Human cubilin is an endocytic receptor involved in vitamin B12 uptake, and the target here was one of its CUB domains. The site was a patch of strands and loops mixing aromatic, polar and charged side chains.

Target sequence: CGESLSGINGSFSYRSPDVGYVHDVNCFWVIKTEMGKVLRITFTFFRLESMDNCPHEFLQVYDGDSSSAFQLGRFCGSSLPHELLSSDNALYFHLYSEHLRNGRGFTVRWETQ

Starting antibody Fv: VH: QVQLQQSGPGLVKPSGTLSLTCAVSGASVSDIGIWSWVRQSPGRGLEWIGGIFHGETTNYSPSLKSRVTMSVDQPKNQFSLHLTSVTAADTAVYYCARFKRRRAYWGQGTLVTVSS VL: DIQLTQSPSSLSVSVGDRVTITCRASQAIEDYLAWYQQKPGKAPKLLLYAADVLQSGVPSRFSGSGSGTDFTLTISSLQPEDFATYYCQHYGSYYFFGGGTKVEIK

This is the structural model for those sequences.
């Protein structure tokens, strides 16, 4: 699950199954825009397990094109994460869950600046 | 394979500080998991002392929060427990652990005795 | 704070018996509950998570039920290797354990 995405602007989303649950979710997305530009992302839907410090289920966002990049934030719960801005032309996303229930997911929109 | 190896003194004087270290192999201490300390005594069973969530944010048991600190040493791939102002009630077997929802990894356990 | 109350604190039972252990949470915790088995001198071993999901390699005679505040661990036909102490654990922002239930040979 996950994909490599490119372009000036766009959107991607993930949704859990309608019923039941899925074990061992590790999904990865990368967004790249034009060299020399930065990405601005916003969330239009976000629902993951709601717990302090996101112990079991989260979306991790990295400021770069891999998981070795600087971590911008780790998000869980049902409130939309705040807007994020990359320092360069890429952002990397990791959805982690050991036990992902129905009704979970998110939608990300990006724009180039 | 993930392994947790504990070290630290097994005897601490009353009013002193209990200090233990857990060395991690087969994973990074920054990896996903709740890098925890748990203690066990005959009168109280298993007691979670606190944990470092995914190598970043620390949360402590409310009953021990005022006396406990935990830290990560990323270069050495270790995490540590410090419990201050100990009394005989803190005598226990101390375990380090990595908790995930579907997996738990435990250190070998260290008996720490608080005695003069 | 979430407190877990296990009962009974100990059981004296025979091989083949059906064993039932309960765990009550002071607040609703949905299914964020695990069960551990611990034998003397060893670290605890995870048996179940999500209240009723059996860990890989755990015999099918173990089962769990419950959600919210009331949870049960059942051993349908006790075997000699099942004499141990059993703990429930809530896992979330804090990792609280129940007081334990010692299952002893009669």
């Amino acid at each position: 699950c996950g994909e490599s995405l490119s372009g000036i602007n766009g959107s991607f989303s993930y949704r859990s199954p309608d019923v039941g649950y899925v074990h061992d979710v590790n999904c990865f997305w990368v967004i790249k825009t034009e060299m020399g530009k930065v990405l601005r992302i916003t969330f239009t839907f976000f629902r993951l397990e709601s717990m302090d410090n996101c112990p079991h289920e989260f979306l991790q966002v990295y400021d770069g094109d891999s998981s070795s990049a600087f971590q911008l934030g780790r998000f869980c719960g049902s409130s939309l994460p705040h807007e994020l801005l990359s320092s360069d032309n890429a952002l990397y996303f990791h959805l982690y869950s050991e036990h992902l229930r129905n009704g979970r997911g998110f939608t990300v929109r990006w724009e180039t600046q | 394979q993930v392994q947790l190896q504990q070290s630290g003194p097994g005897l601490v004087k009353p009013s002193g500080t209990l200090s233990l270290t857990c060395a991690v192999s087969g994973a990074s201490v920054s990896d996903i998991g709740i890098w925890s300390w748990v203690r066990q005594s005959p009168g109280r069973g298993l007691e979670w002392i606190g944990g470092i969530f995914h190598g970043e944010t620390t949360n402590y048991s409310p009953s021990l929060k005022s006396r406990v600190t935990m830290s990560v040493d990323q270069p050495k791939n270790q995490f540590s427990l410090h419990l201050t102002s100990v009394t005989a009630a803190d005598t226990a077997v101390y375990y380090c652990a990595r908790f995930k929802r579907r997996r738990a990894y435990w250190g070998q356990g260290t008996l720490v005795t608080v005695s003069s | 704070d979430i407190q877990l109350t296990q009962s009974p604190s100990s059981l004296s039972v025979s091989v083949g018996d059906r064993v039932t252990i309960t765990c009550r949470a002071s607040q609703a915790i949905e299914d964020y509950l695990a069960w551990y088995q611990q034998k003397p001198g060893k670290a605890p071993k995870l048996l179940l998570y999500a209240a009723d999901v059996l860990q890989s390699g755990v015999p099918s005679r173990f089962s769990g039920s419950g959600s919210g505040t009331d949870f049960t661990l059942t051993i349908s036909s006790l075997q000699p290797e099942d004499f141990a102490t059993y703990y429930c654990q809530h896992y979330g922002s804090y990792y609280f354990f129940g007081g334990g239930t010692k299952v002893e040979i009669k």

Residues are numbered sequentially along each chain, not by an antibody scheme. Every structure and binding effect described here was computed, and none was measured. Each variant was made from the best design so far, called the template.

The first swap was light-chain V53D, in CDR-L2, where the valine grazed target H23. The variant was predicted to be better able to bind, and it became the template. The aspartate found no steady partner, while heavy-chain R101 lost its contacts with target H56 and heavy-chain R102 its backbone hydrogen bond to target E98. The contacts did not explain the gain.

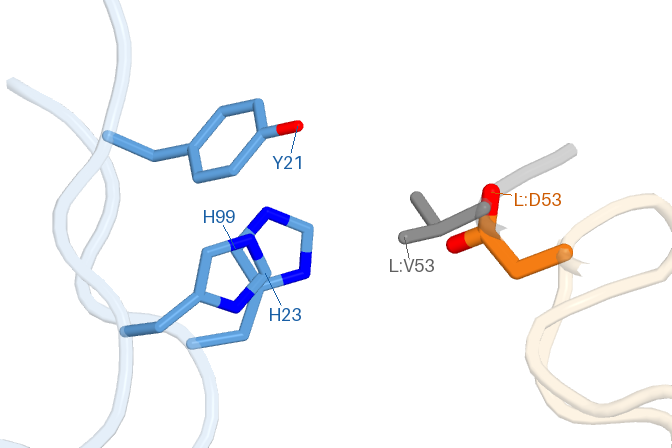
Light-chain V53D is shown with target Y21, H23 and H99, the old side chain in gray, the new in orange and the target's residues in blue. Only one of the repeated predictions is pictured each time, with dashes for its possible hydrogen bonds; the text goes by what most predictions agree on, which may be fewer bonds.

Heavy-chain R102K was paired with light-chain S93K. The CDR-H3 arginine had rested against target H23, and the CDR-L3 serine had hydrogen-bonded to the backbone of target D52. With these swaps, recognition was expected to continue about unaltered, so the template stayed. Heavy-chain K102 made a salt bridge with target D24 and hydrogen bonds with target H23 and E98, whereas light-chain K93 only brushed target D52. A gain and a loss may have cancelled.

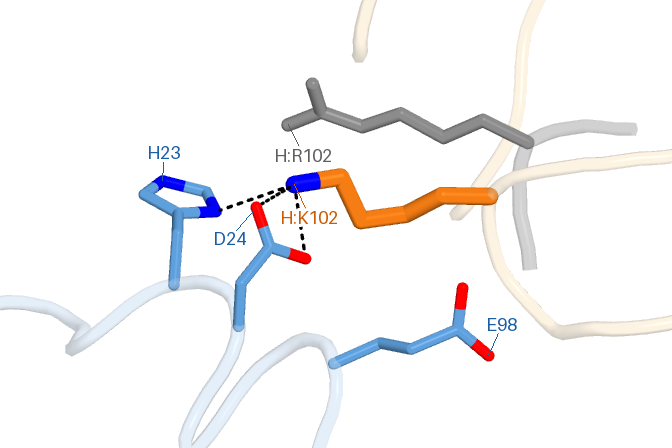
Heavy-chain R102K is shown with target H23, D24 and E98.

Heavy-chain I32Y/K100R came with light-chain Y91G. The CDR-H1 isoleucine had lain against target F58 and Y96, the CDR-H3 lysine had skimmed target Y96 and E98, and the CDR-L3 tyrosine had packed against target H56. Computed binding showed a large loss relative to the template. No reliable pose emerged. Stripping away the side chain beside target H56 was a plausible cause, though no swap was isolated.

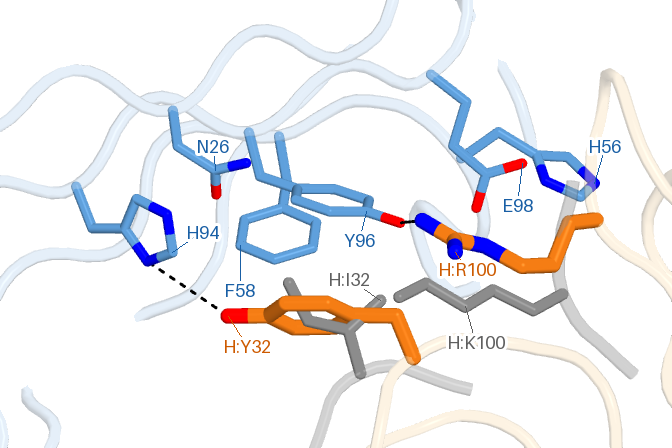
Heavy-chain I32Y/K100R is shown with target F58, H94, Y96 and E98.

Heavy-chain T57P replaced a CDR-H2 threonine that hydrogen-bonded to target N53. Modelling suggested lower affinity than before, and the swap was dropped. The proline made no lasting contact, and nearby heavy-chain H54 lost its hydrogen bonds to the backbone of target C54 and P55. Proline's restricted backbone may have reshaped the loop.

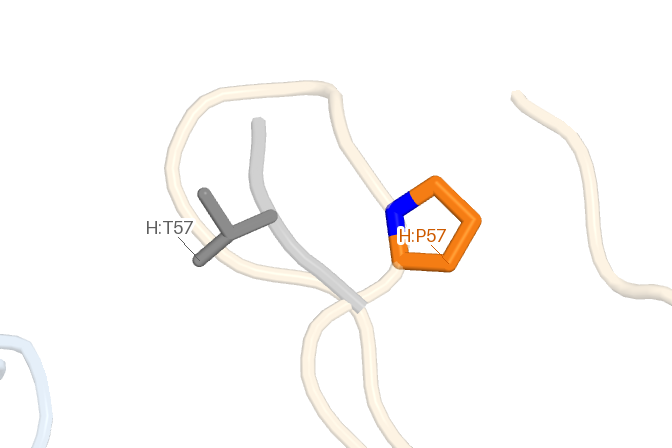
Heavy-chain T57P is shown with the old binder laid onto the new pose and no target residue near enough to draw.

Heavy-chain R101W was logged together with light-chain Y95M. The CDR-H3 arginine had met target E98 through packing and a backbone hydrogen bond, and the CDR-L3 tyrosine had lightly touched target P55 and H56. Predicted affinity improved, and both swaps entered the template. The tryptophan kept both contacts with target E98, the methionine had no steady partner, and heavy-chain R102 came off target H23. A positive charge at heavy-chain 101 thus seemed unnecessary, but the contacts left the source of the gain unclear.

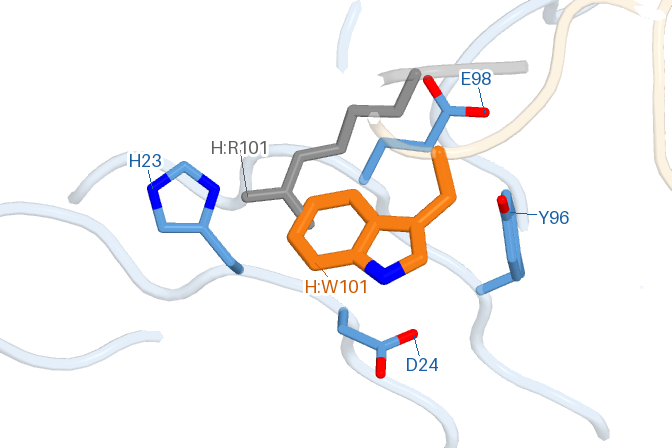
Heavy-chain R101W is shown with target H23, D24, Y96 and E98.

Next came heavy-chain F53G/T57S/K100V. The CDR-H2 phenylalanine had covered target N53 and P55, the threonine had hydrogen-bonded to target N53, and the lysine had grazed target Y96 and E98. The combination badly hurt predicted binding and was set aside. It could not be placed with confidence. Losing the ring against target P55 may have mattered, though the other swaps could have contributed.

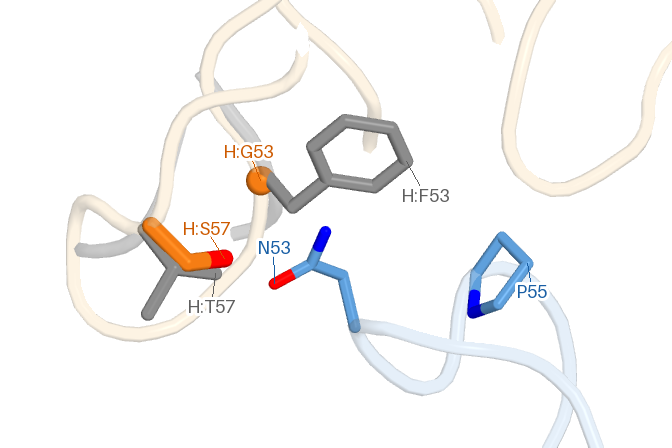
Heavy-chain F53G/T57S is overlaid on the template's pose with target N53 and P55.

Heavy-chain F53N changed only the phenylalanine lying on target N53 and P55. This variant was predicted to be far less able to bind, and was not kept. It gave no dependable pose. Aromatic rings pack well against proline, and a small polar amide probably could not supply that surface, any more than glycine could.

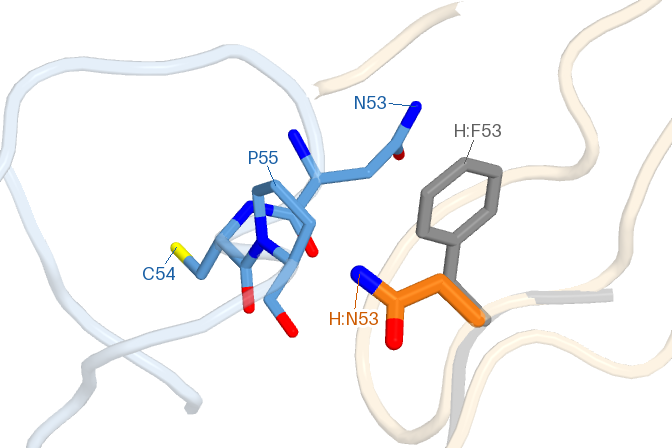
Heavy-chain F53N is overlaid on the template's pose with target N53, C54 and P55.

Light-chain G92I put a branched side chain on a CDR-L3 glycine that just reached target M51, P55 and H56. With it, recognition was expected to deteriorate sharply, so the template stood. The pose was uncertain. There may have been no room for a side chain, or the loop may have needed a backbone shape that glycine adopts easily.

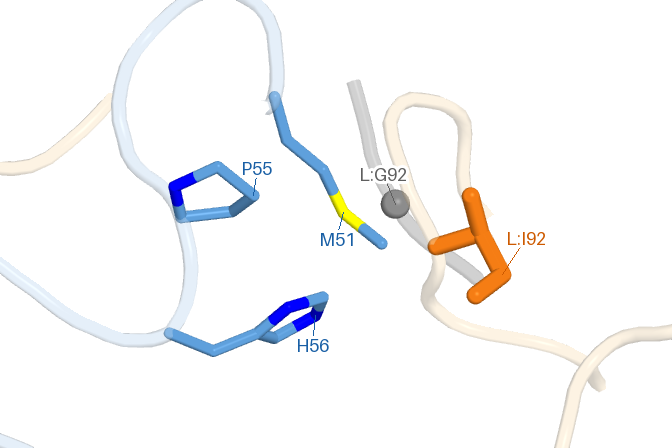
Light-chain G92I is shown with target M51, P55 and H56.

Heavy-chain I34M/N59D altered a CDR-H1 isoleucine that brushed target P55 and a CDR-H2 asparagine that brushed target N53. The computed result for binding was a loss relative to the template, and neither swap was kept. The methionine held no steady contact. The aspartate hydrogen-bonded to target N53, but heavy-chain T57 lost its own bond to that residue. One bond apparently just replaced another while the touch on target P55 disappeared.

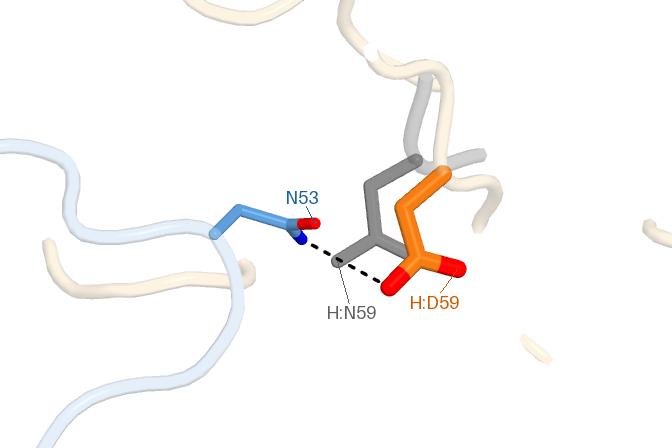
Heavy-chain N59D is shown with target N53.

Heavy-chain I32Y was combined with light-chain D31Y/S93D. The isoleucine had packed against target F58 and Y96, the CDR-L1 aspartate had formed a salt bridge with target R101, and the serine had leaned on target D52 and bonded to its backbone. Modelling suggested higher affinity than before, and this variant became the template.

Heavy-chain Y32 extended the packing to target H94, and light-chain Y31 replaced the salt bridge with a hydrogen bond and packing against target R101. Light-chain D93 lay along target M51, D52 and N53 and bonded to the backbone of the latter two, despite the like charge of D52. Elsewhere, heavy-chain K100, W101 and R102 gained contacts with target E98, H99 and H23, respectively, while heavy-chain T57 lost its bond to target N53. Broader contact probably helped, but no single swap could be credited.

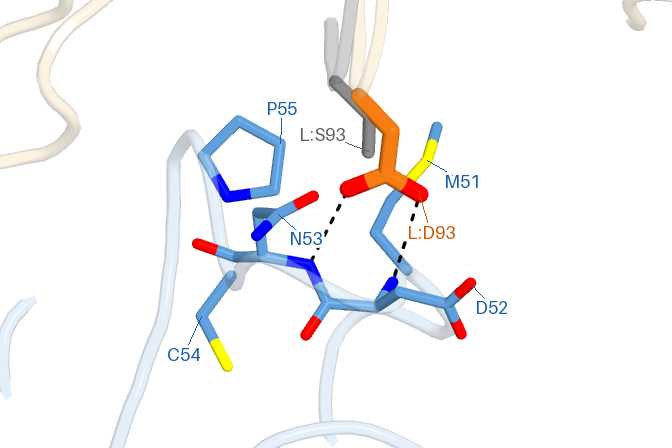
Light-chain S93D is shown with target M51, D52, N53, C54 and P55.

Light-chain Y32S/Y91E was logged next. The CDR-L1 tyrosine at 32 had hydrogen-bonded to target E49 and packed against target E49, M51 and H56, and the tyrosine at 91 had flanked the same histidine. Predicted affinity worsened greatly, and the template was retained. No trustworthy pose was found. The pair likely took away the aromatic cover around target H56, and may have brought an acid too near target E49.

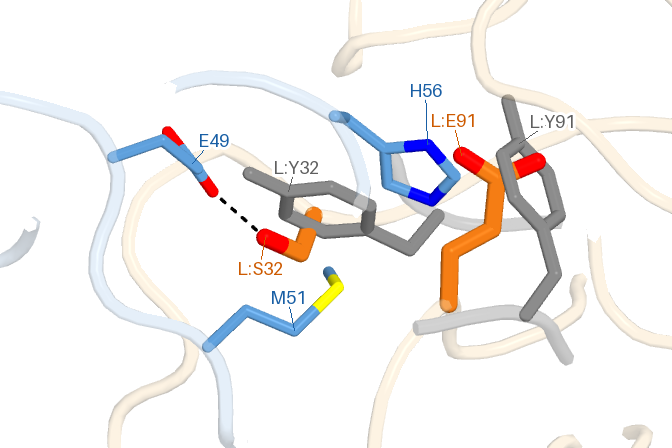
Light-chain Y32S/Y91E is shown with target E49, M51 and H56.

Light-chain Y32S/Y91E/G92H changed the same tyrosines, which met target E49, M51 and H56, plus the glycine beside target M51, P55 and H56. It severely hurt modelled binding and was discarded. The pose remained unresolved, and a histidine ring at light-chain 92 evidently did not make up for the missing tyrosines.

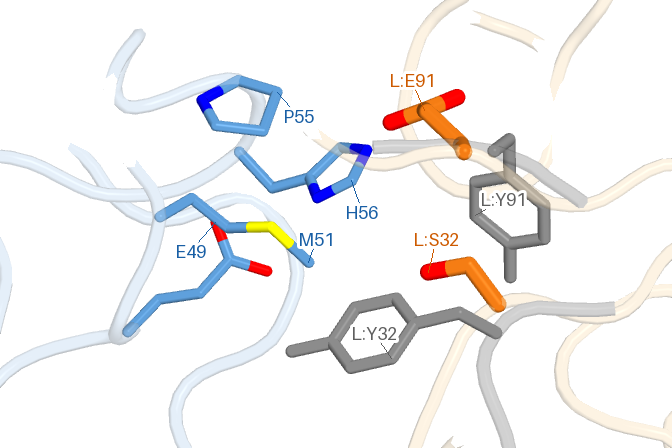
Light-chain Y32S/Y91E is overlaid on the template's pose with target E49, M51, P55 and H56.

Heavy-chain N59K accompanied light-chain Y91E/G92H. The asparagine had skimmed target N53, the tyrosine had rested on target H56, and the glycine had grazed target M51, P55 and H56. The variant was predicted to be much less able to bind and was not adopted. It lacked a convincing pose even with light-chain Y32 intact, which cast suspicion on the CDR-L3 swaps without clearing the lysine.

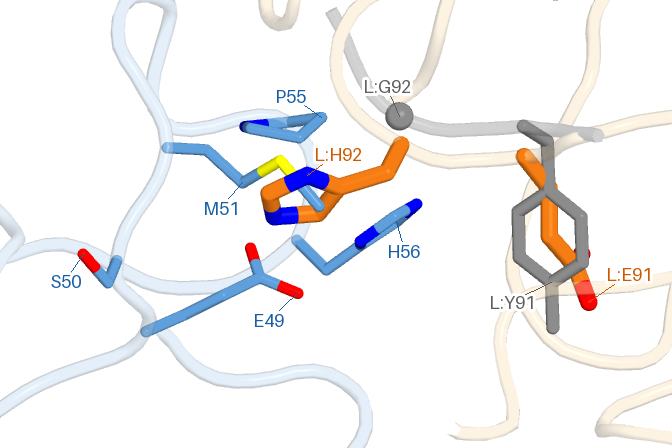
Light-chain Y91E/G92H is overlaid on the template's pose with target E49, S50, M51, P55 and H56.

Heavy-chain T57P/K100I/R102P replaced a threonine in faint contact with target N53, a lysine lying on target E98, and an arginine that packed against target H23 and formed a salt bridge with target D24. Recognition was expected to deteriorate steeply, leaving the template unchanged. No new contacts could be assigned. Removing positive charges beside target acids could have been responsible, as could putting prolines into two binding loops.

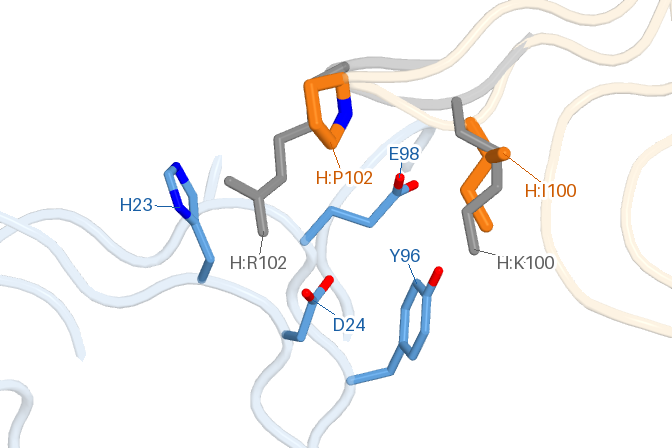
Heavy-chain K100I/R102P is overlaid on the template's pose with target H23, D24, Y96 and E98.

Heavy-chain E56W/K100N was tried with light-chain G92Y. The CDR-H2 glutamate had made a salt bridge with target R74 and a hydrogen bond to target Q71, the lysine had lain on target E98, and the glycine had brushed target M51, P55 and H56. Computed binding fell far below that of the template, which stayed. Without a reliable pose the cause was open, but bulk at light-chain 92 fitted the earlier results, and the lost charges may have added to the cost.

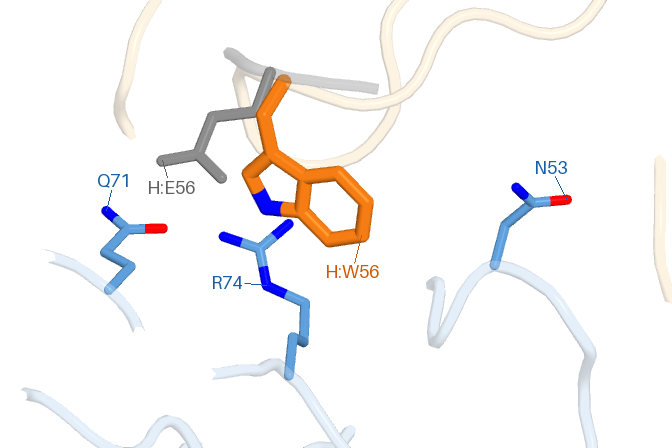
Heavy-chain E56W is overlaid on the template's pose with target N53, Q71 and R74.

Heavy-chain Y32I, a return to the starting residue, came with light-chain Y91R. The heavy-chain tyrosine had covered target F58, H94 and Y96, and the light-chain one target H56. Modelling left affinity about where it was, and the template was kept. The isoleucine held target F58 and Y96, the arginine grazed target M51 and H56, and light-chain Y31 picked up target H99. Neither replaced tyrosine appeared essential, although the swaps could have offset each other. A long, positive arginine may have suited this acidic neighbourhood better than glycine or glutamate.

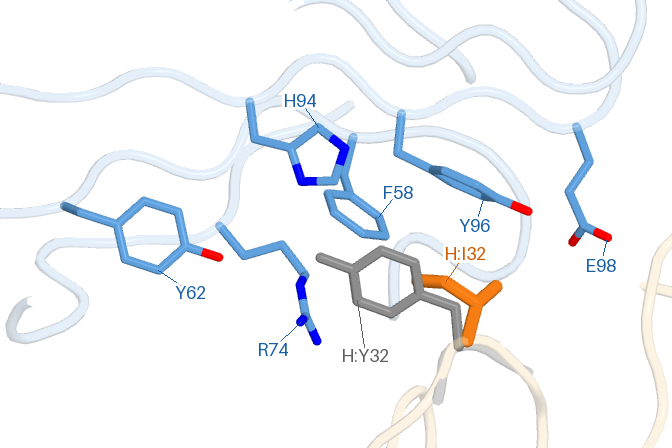
Heavy-chain Y32I is shown with target F58, Y62, R74, H94, Y96 and E98.

The best design carried heavy-chain I32Y/R101W and light-chain D31Y/V53D/S93D/Y95M. It was predicted to bind far better than the start, with a confidently modelled interface.

Final sequence: VH: QVQLQQSGPGLVKPSGTLSLTCAVSGASVSDYGIWSWVRQSPGRGLEWIGGIFHGETTNYSPSLKSRVTMSVDQPKNQFSLHLTSVTAADTAVYYCARFKWRRAYWGQGTLVTVSS VL: DIQLTQSPSSLSVSVGDRVTITCRASQAIEYYLAWYQQKPGKAPKLLLYAADDLQSGVPSRFSGSGSGTDFTLTISSLQPEDFATYYCQHYGDYMFFGGGTKVEIK

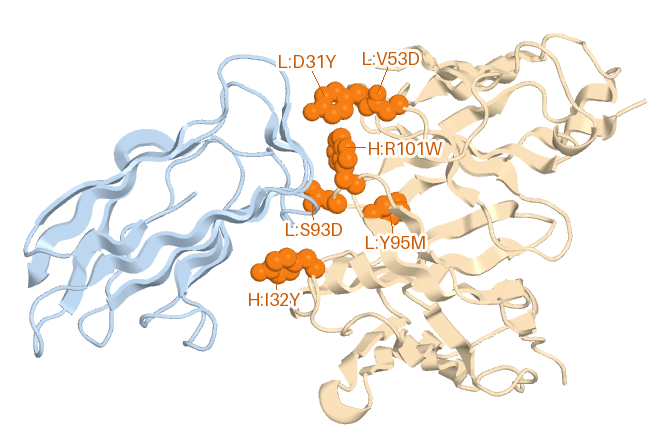
The whole final complex is shown with the target pale blue, the binder pale orange and the side chains that differ from the start as orange spheres.

Overall, the predictions favored aromatic packing around target P55 and H56, supplied by heavy-chain F53 and H54 and light-chain Y32 and Y91, with arginine also tolerated at light-chain 91. The clearest evidence, from single swaps, was for keeping the ring at heavy-chain 53 and glycine at light-chain 92. Aspartate was preferred to valine at light-chain 53, for no evident reason. The favored design also retained complementary charges, with heavy-chain E56 at target R74, heavy-chain K100 beside target E98 and a basic heavy-chain 102 at target D24.

Other preferences were seen only in combination: tryptophan at heavy-chain 101 against target E98 and H99, tyrosine or isoleucine at heavy-chain 32 over target F58 and Y96, tyrosine at light-chain 31 on target R101, and aspartate at light-chain 93 along the backbone of target D52 and N53. The predictions argued against shrinking heavy-chain F53, adding bulk at light-chain 92 and placing proline at heavy-chain 57. Less certainly, since these swaps never came alone, they disfavored replacing heavy-chain K100, putting serine at light-chain 32, and putting glycine or glutamate at light-chain 91.